Q: The target is the SUKH-3 domain-containing protein from Nocardia.

Target sequence: MKKDFEPDEIDRWLTEAGWFPGRDIGQQAEEFIQIRIDDASRQGWQIVAPDTAIQFTRSYGELELPLPHKSPEAVLMLDPTVGYEGDAEDFAQLASDLNRKIFPIGVETYEFGVWLIDDIGRFFYLHHTGGYFLGMNAYEAFSSILSGNTLSDAEGYFV

Starting minibinder: DVEKKKRKAAAIIRFNRKYRRLLEESSDARERFILRIKLLSTLVDLKIAYETLKRVLREEGVDKDEELDALAEAIEEAER

A: All structures and binding effects here are computed, not measured.

Q: Would you keep or drop the binder variant with Lys8 to Leu and Thr42 to Ser?

A: Keep it; predicted binding improves, making it the reference. In helix 1, Lys8 only grazes the target's Thr129 and Tyr132, whereas nonpolar leucine settles against Thr129, a plausible gain. In helix 2, Ser42 keeps threonine's contact with target His128. The binder's Tyr19 also reaches His128, while its Arg7 loses a salt bridge to Glu155.

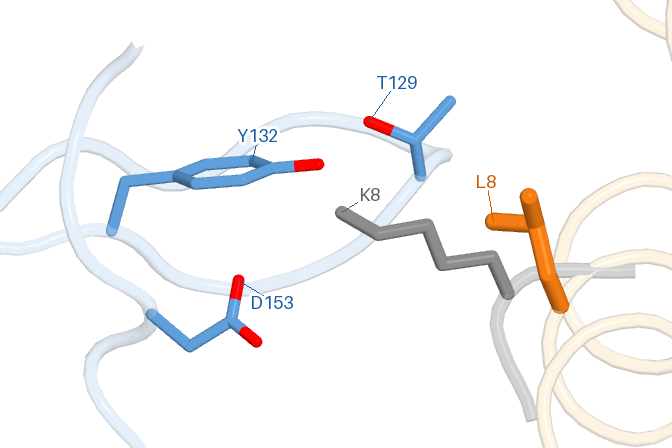
Lys8 to Leu near target Thr129, Tyr132 and Asp153, with the old side chain gray, the new orange and target residues blue. Each close-up shows one of several predicted models, with close polar atoms joined by dashes; the discussion ignores those that don't recur across predictions.

Q: How would you describe the impact of Leu8 to Tyr with Phe33 to Val?

A: Negative, most likely. Tyr8 still rests on the target's Thr129, but little Val33, in helix 2, loses phenylalanine's contact with target Phe112. That missing aromatic packing may be the cost.

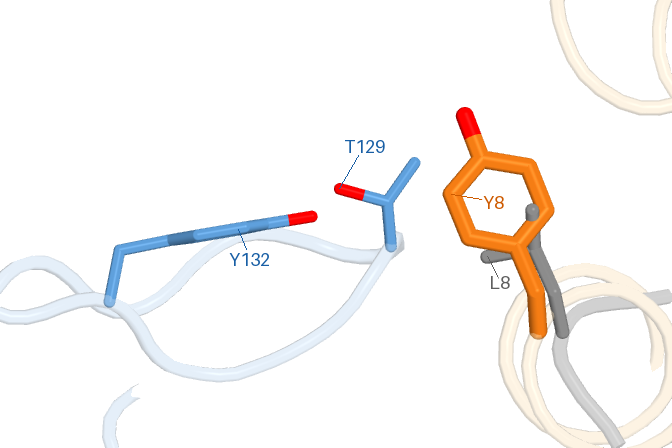
Leu8 to Tyr near target Thr129 and Tyr132.

Q: Weaker or stronger: the binder with Lys4 to Ala and Tyr19 to Phe?

A: Much weaker, by prediction, with no reliable bound structure. Alanine cannot make Lys4's salt bridge to the target's Asp153, and phenylalanine removes Tyr19's hydroxyl near His128. Either could matter.

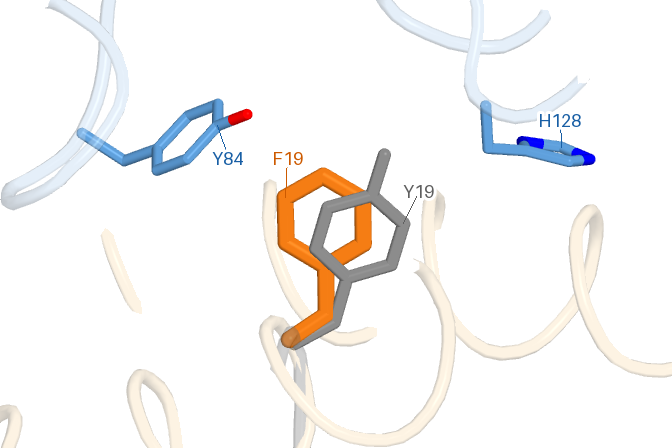
Tyr19 to Phe, overlaid on the reference pose, near target Tyr84 and His128.

Q: How does the variant with Lys18 to Asn and Phe33 to Tyr compare with the reference?

A: It is predicted to bind far more weakly, and its placement is uncertain. Lys18, in helix 1, pairs with the target's Glu89 and Asp90 and hydrogen-bonds to Gly86's backbone. Short, neutral asparagine seems ill suited to that acidic patch, though Tyr33's added hydroxyl near Phe112 may contribute.

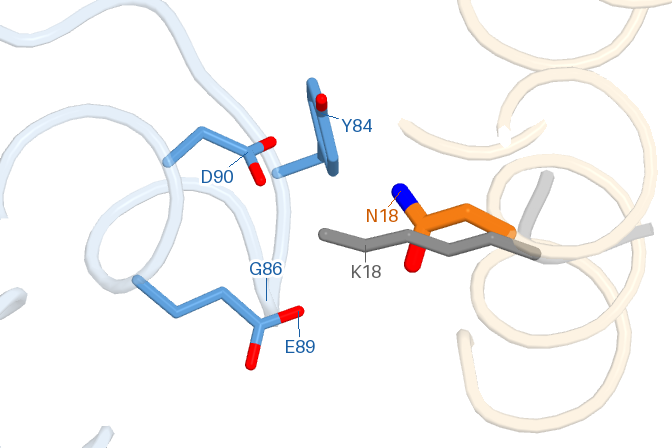
Lys18 to Asn, overlaid on the reference pose, near target Gly86, Glu89 and Asp90.

Q: If built, would a variant with Ile34 to Phe and Lys38 to Asn beat the reference?

A: Probably not; it is expected to fall far short, with no convincing pose. Both original residues lie against the target's Phe112, and Lys38 also touches Tyr84 and hydrogen-bonds to Phe112's backbone. Phenylalanine may crowd this spot, and asparagine may lack the reach.

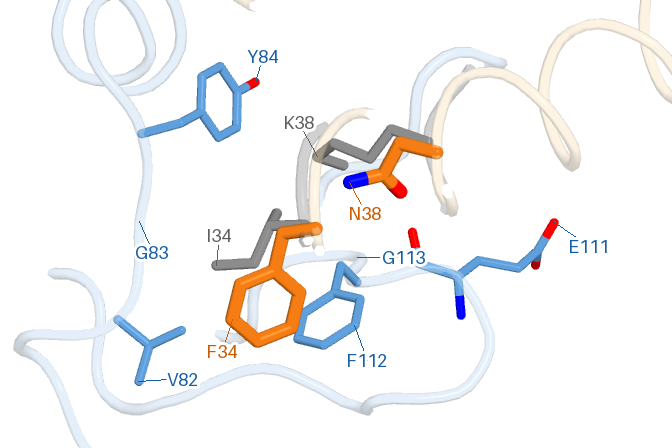
Ile34 to Phe and Lys38 to Asn, overlaid on the reference pose, near target Tyr84 and Phe112.

Q: Does Tyr19 to Phe with Leu35 to Ile leave binding unchanged?

A: No, predicted binding drops sharply, and no dependable pose emerges. In the reference, Tyr19 meets the target's His128 and Leu35 meets Tyr84. Isoleucine branches nearer the backbone and might fit differently, but the contacts don't explain so large a loss.

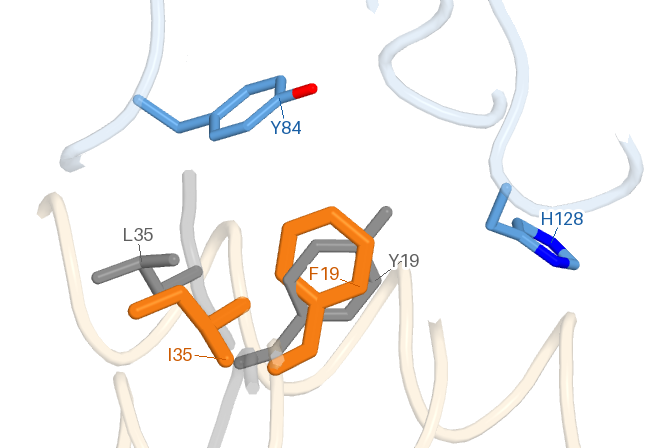
Tyr19 to Phe and Leu35 to Ile near target Tyr84 and His128.

Q: Keep or drop Lys4 to Tyr with Leu22 to Ala?

A: Drop it; modelled binding suffers badly. Tyr4 merely brushes the target's Asp153, without a salt bridge. At the other end of helix 1, Ala22 gives up leucine's packing on Tyr84 and hardly reaches Glu85. Both ends appear to loosen.

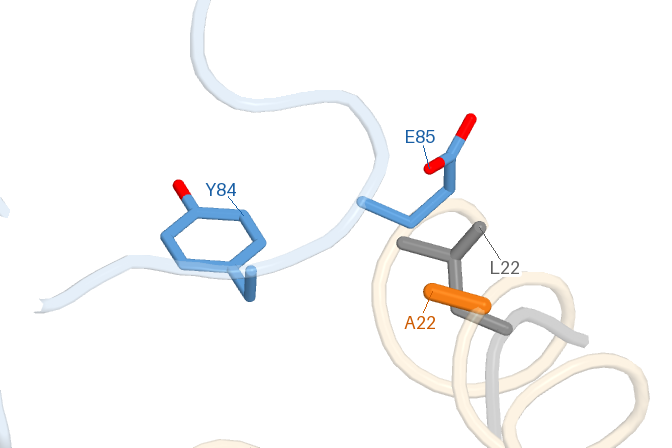
Leu22 to Ala near target Tyr84 and Glu85.

Q: What is the impact of Lys4 to Gly with Ile37 to Met?

A: Strongly negative, most likely, with no trustworthy pose. Glycine removes the charge facing the target's Asp153 and tends to destabilize helices. Flexible methionine may also sit less snugly than Ile37 against Glu111 and Phe112.

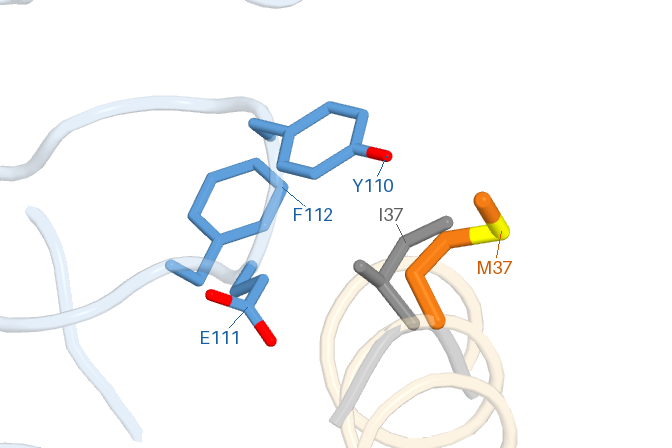
Ile37 to Met, overlaid on the reference pose, near target Glu111 and Phe112.

Q: Weaker or stronger with Lys18 to Gln, Tyr19 to Ile and Asp45 to Lys?

A: Far weaker in the prediction, which cannot place the binder firmly. Gln18 lacks the charge for the target's Glu89 and Asp90, and Ile19 removes the ring against His128. Lys45, in helix 2, could relieve aspartate's repulsion with Glu111, but risks its hydrogen bond to His128.

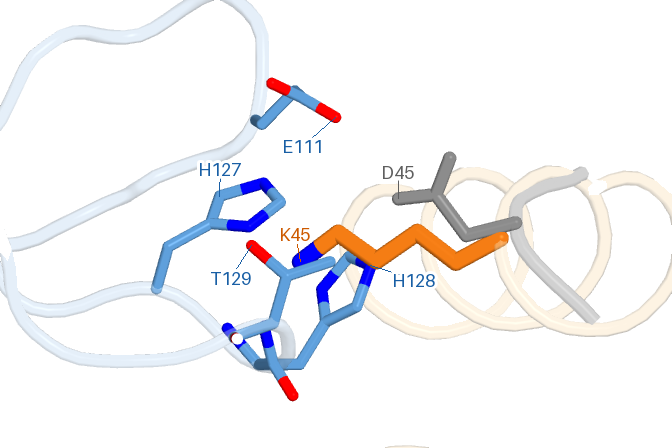
Asp45 to Lys, overlaid on the reference pose, near target Glu111, His128 and Thr129.

Q: How does Ser42 to Leu with Asp45 to Ser compare with the reference?

A: It is expected to bind much more weakly, with its position unresolved. Both original residues touch the target's His128. Bulky leucine may not fit where serine does, though Ser45's share cannot be separated here.

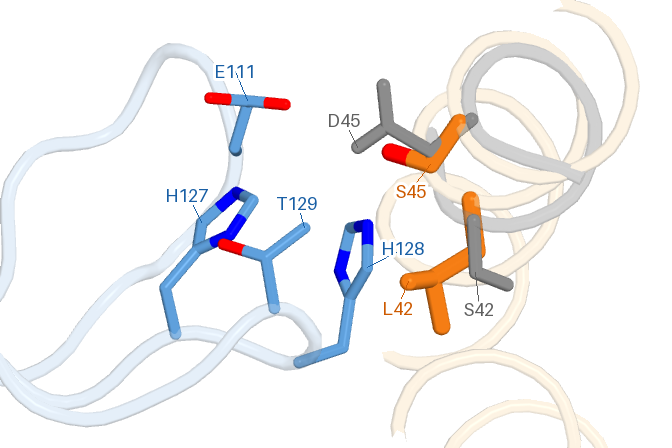
Ser42 to Leu and Asp45 to Ser, overlaid on the reference pose, near target Glu111 and His128.

Q: Would a variant with Phe15 to Lys, Tyr19 to Phe and Ser42 to Thr beat the reference?

A: Probably not; it is predicted to fall short. In helix 1, Lys15 turns phenylalanine's packing on the target's Asp90 into a salt bridge and, like Thr42, still touches His128. But Phe19 shifts from His128 to Tyr84, binder Lys4 loses Asp153, and binder Ile12 loses Thr129. Those losses may outweigh the new charge pair.

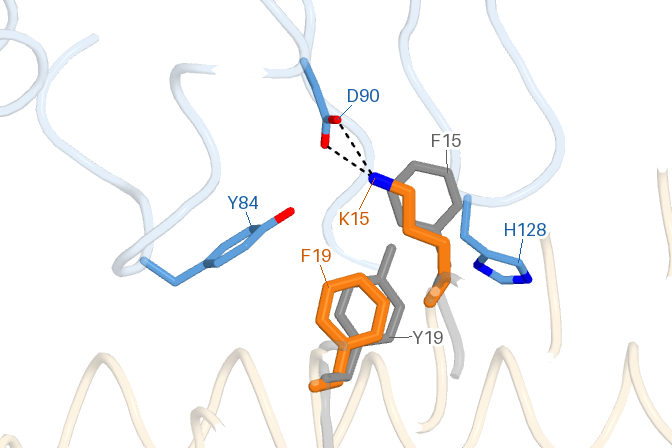
Phe15 to Lys and Tyr19 to Phe near target Tyr84, Asp90 and His128.

Q: Do Lys18 to Tyr, Tyr19 to Phe and Ile37 to Gln leave binding unchanged?

A: No, computed binding falls steeply, without a credible pose. Tyr18 cannot form salt bridges with the target's Glu89 and Asp90, Phe19 again lacks the hydroxyl near His128, and Gln37 brings a polar group to Phe112's nonpolar ring. Any could contribute.

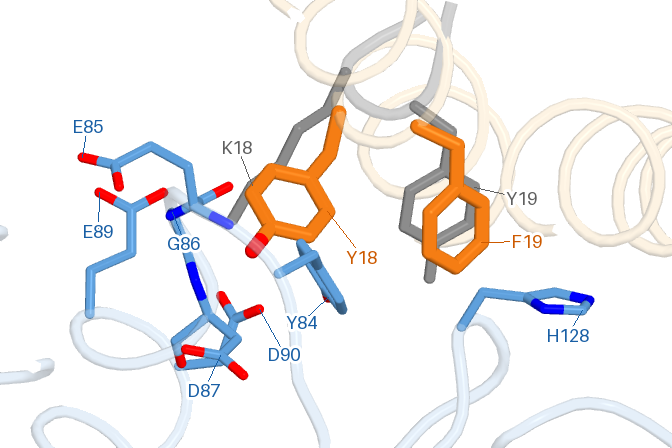
Lys18 to Tyr and Tyr19 to Phe, overlaid on the reference pose, near target Glu89, Asp90 and His128.

Q: Keep or drop Ile12 to His, Phe33 to Met and Lys38 to Leu?

A: Drop it; predicted binding suffers heavily, and the pose is doubtful. His12 replaces nonpolar packing on the target's His128 and Thr129 with a polar ring. Met33 removes the aromatic partner of Phe112, and Leu38's side chain cannot hydrogen-bond to that residue's backbone.

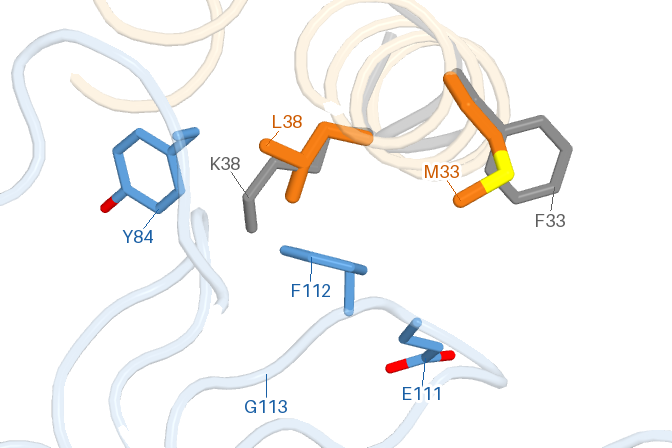
Lys38 to Leu and Phe33 to Met near target Tyr84 and Phe112.

Q: What is the impact of Leu8 to Arg, Phe15 to Asn and Asp45 to Ser?

A: Positive, most likely, so this becomes the reference. Arg8 keeps touching the target's Thr129 and adds a salt bridge to Asp153. Asn15 gives up Asp90 but hydrogen-bonds to His128's backbone. Ser45 preserves the hydrogen bond to His128 without repelling Glu111, hinting that Leu42 was the earlier problem.

The binder's Arg7 also regains Glu155, and its Ser41 trades a hydrogen bond with Glu111 for a backbone one with His128. Better charge matching may explain the gain, but no substitution earns the credit alone.

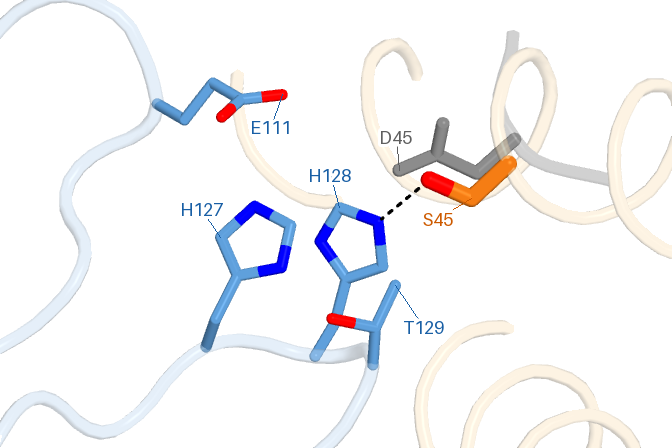
Asp45 to Ser near target Glu111, His128 and Thr129.

Q: Weaker or stronger with Ala11 to Asn and Ser42 to Thr?

A: Neither, by prediction, so the reference stays. Ala11, in helix 1, scarcely meets the target, whereas asparagine hydrogen-bonds to Thr129's backbone. Thr42 still touches His128. Binder Arg8 loses its packing on Thr129 and Ser41 its bond to His128, perhaps cancelling the gain.

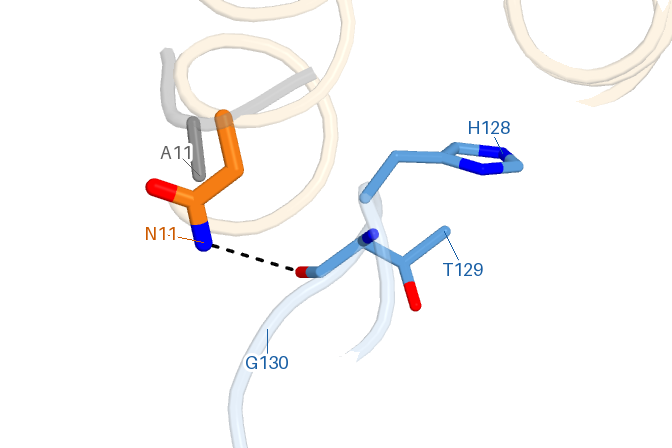
Ala11 to Asn near target His128 and Thr129.

Q: How does Lys4 to Arg with Glu31 to Gln compare with the reference?

A: It is predicted to bind about equally, and is not carried forward. Arg4 preserves the salt bridge to the target's Asp153. Gln31, in helix 2, still lies against Tyr84 and Glu85 but loses the hydrogen bond to Glu85's backbone, and binder Arg8 slips off Thr129. These losses seem tolerable together.

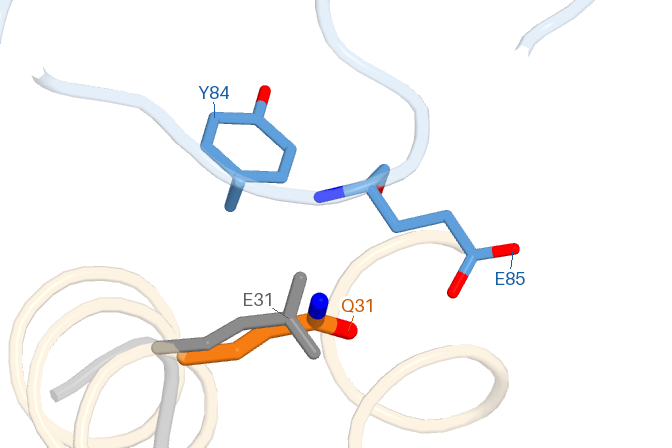
Glu31 to Gln near target Tyr84 and Glu85.

Q: Which design is best overall?

A: The one carrying Lys8 to Arg, Phe15 to Asn, Thr42 to Ser and Asp45 to Ser relative to the start. It has better predicted binding and a confidently modelled interface.

Final sequence: DVEKKKRRAAAIIRNNRKYRRLLEESSDARERFILRIKLLSSLVSLKIAYETLKRVLREEGVDKDEELDALAEAIEEAER

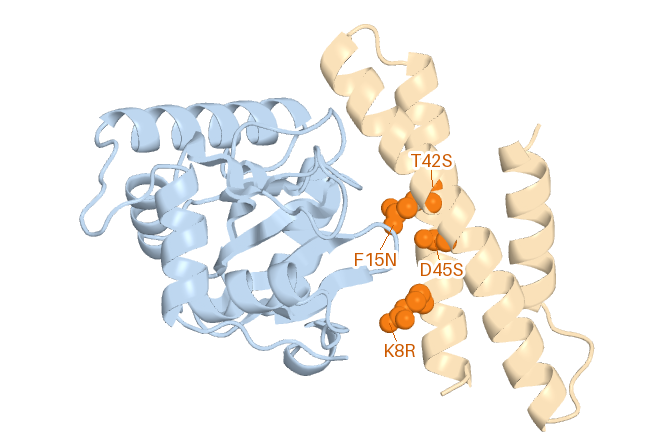
The final complex, with the target pale blue, the binder pale orange and side chains differing from the start as orange spheres.

Q: What does this target want from a binder?

A: The predictions favor positive charges along helix 1: Lys or Arg at 4 and Arg8 for the target's Asp153, Arg7 for Glu155, and Lys18 for Glu89 and Asp90. Around target His128, they favor Ile12, Tyr19 and compact polar residues: Asn15, Ser or Thr at 42, and Ser45. Target Tyr84 and Phe112 suit nonpolar packing from Leu22, Phe33, Ile34, Leu35 and Ile37, plus Lys38's long, hydrogen-bonding side chain.

They argue against neutralizing positions 4 or 18, replacing Tyr19 or Lys38, shrinking 22 or 33, adding bulk at 42, and perhaps keeping an acid near target Glu111. Since substitutions always come in groups, each preference remains an inference.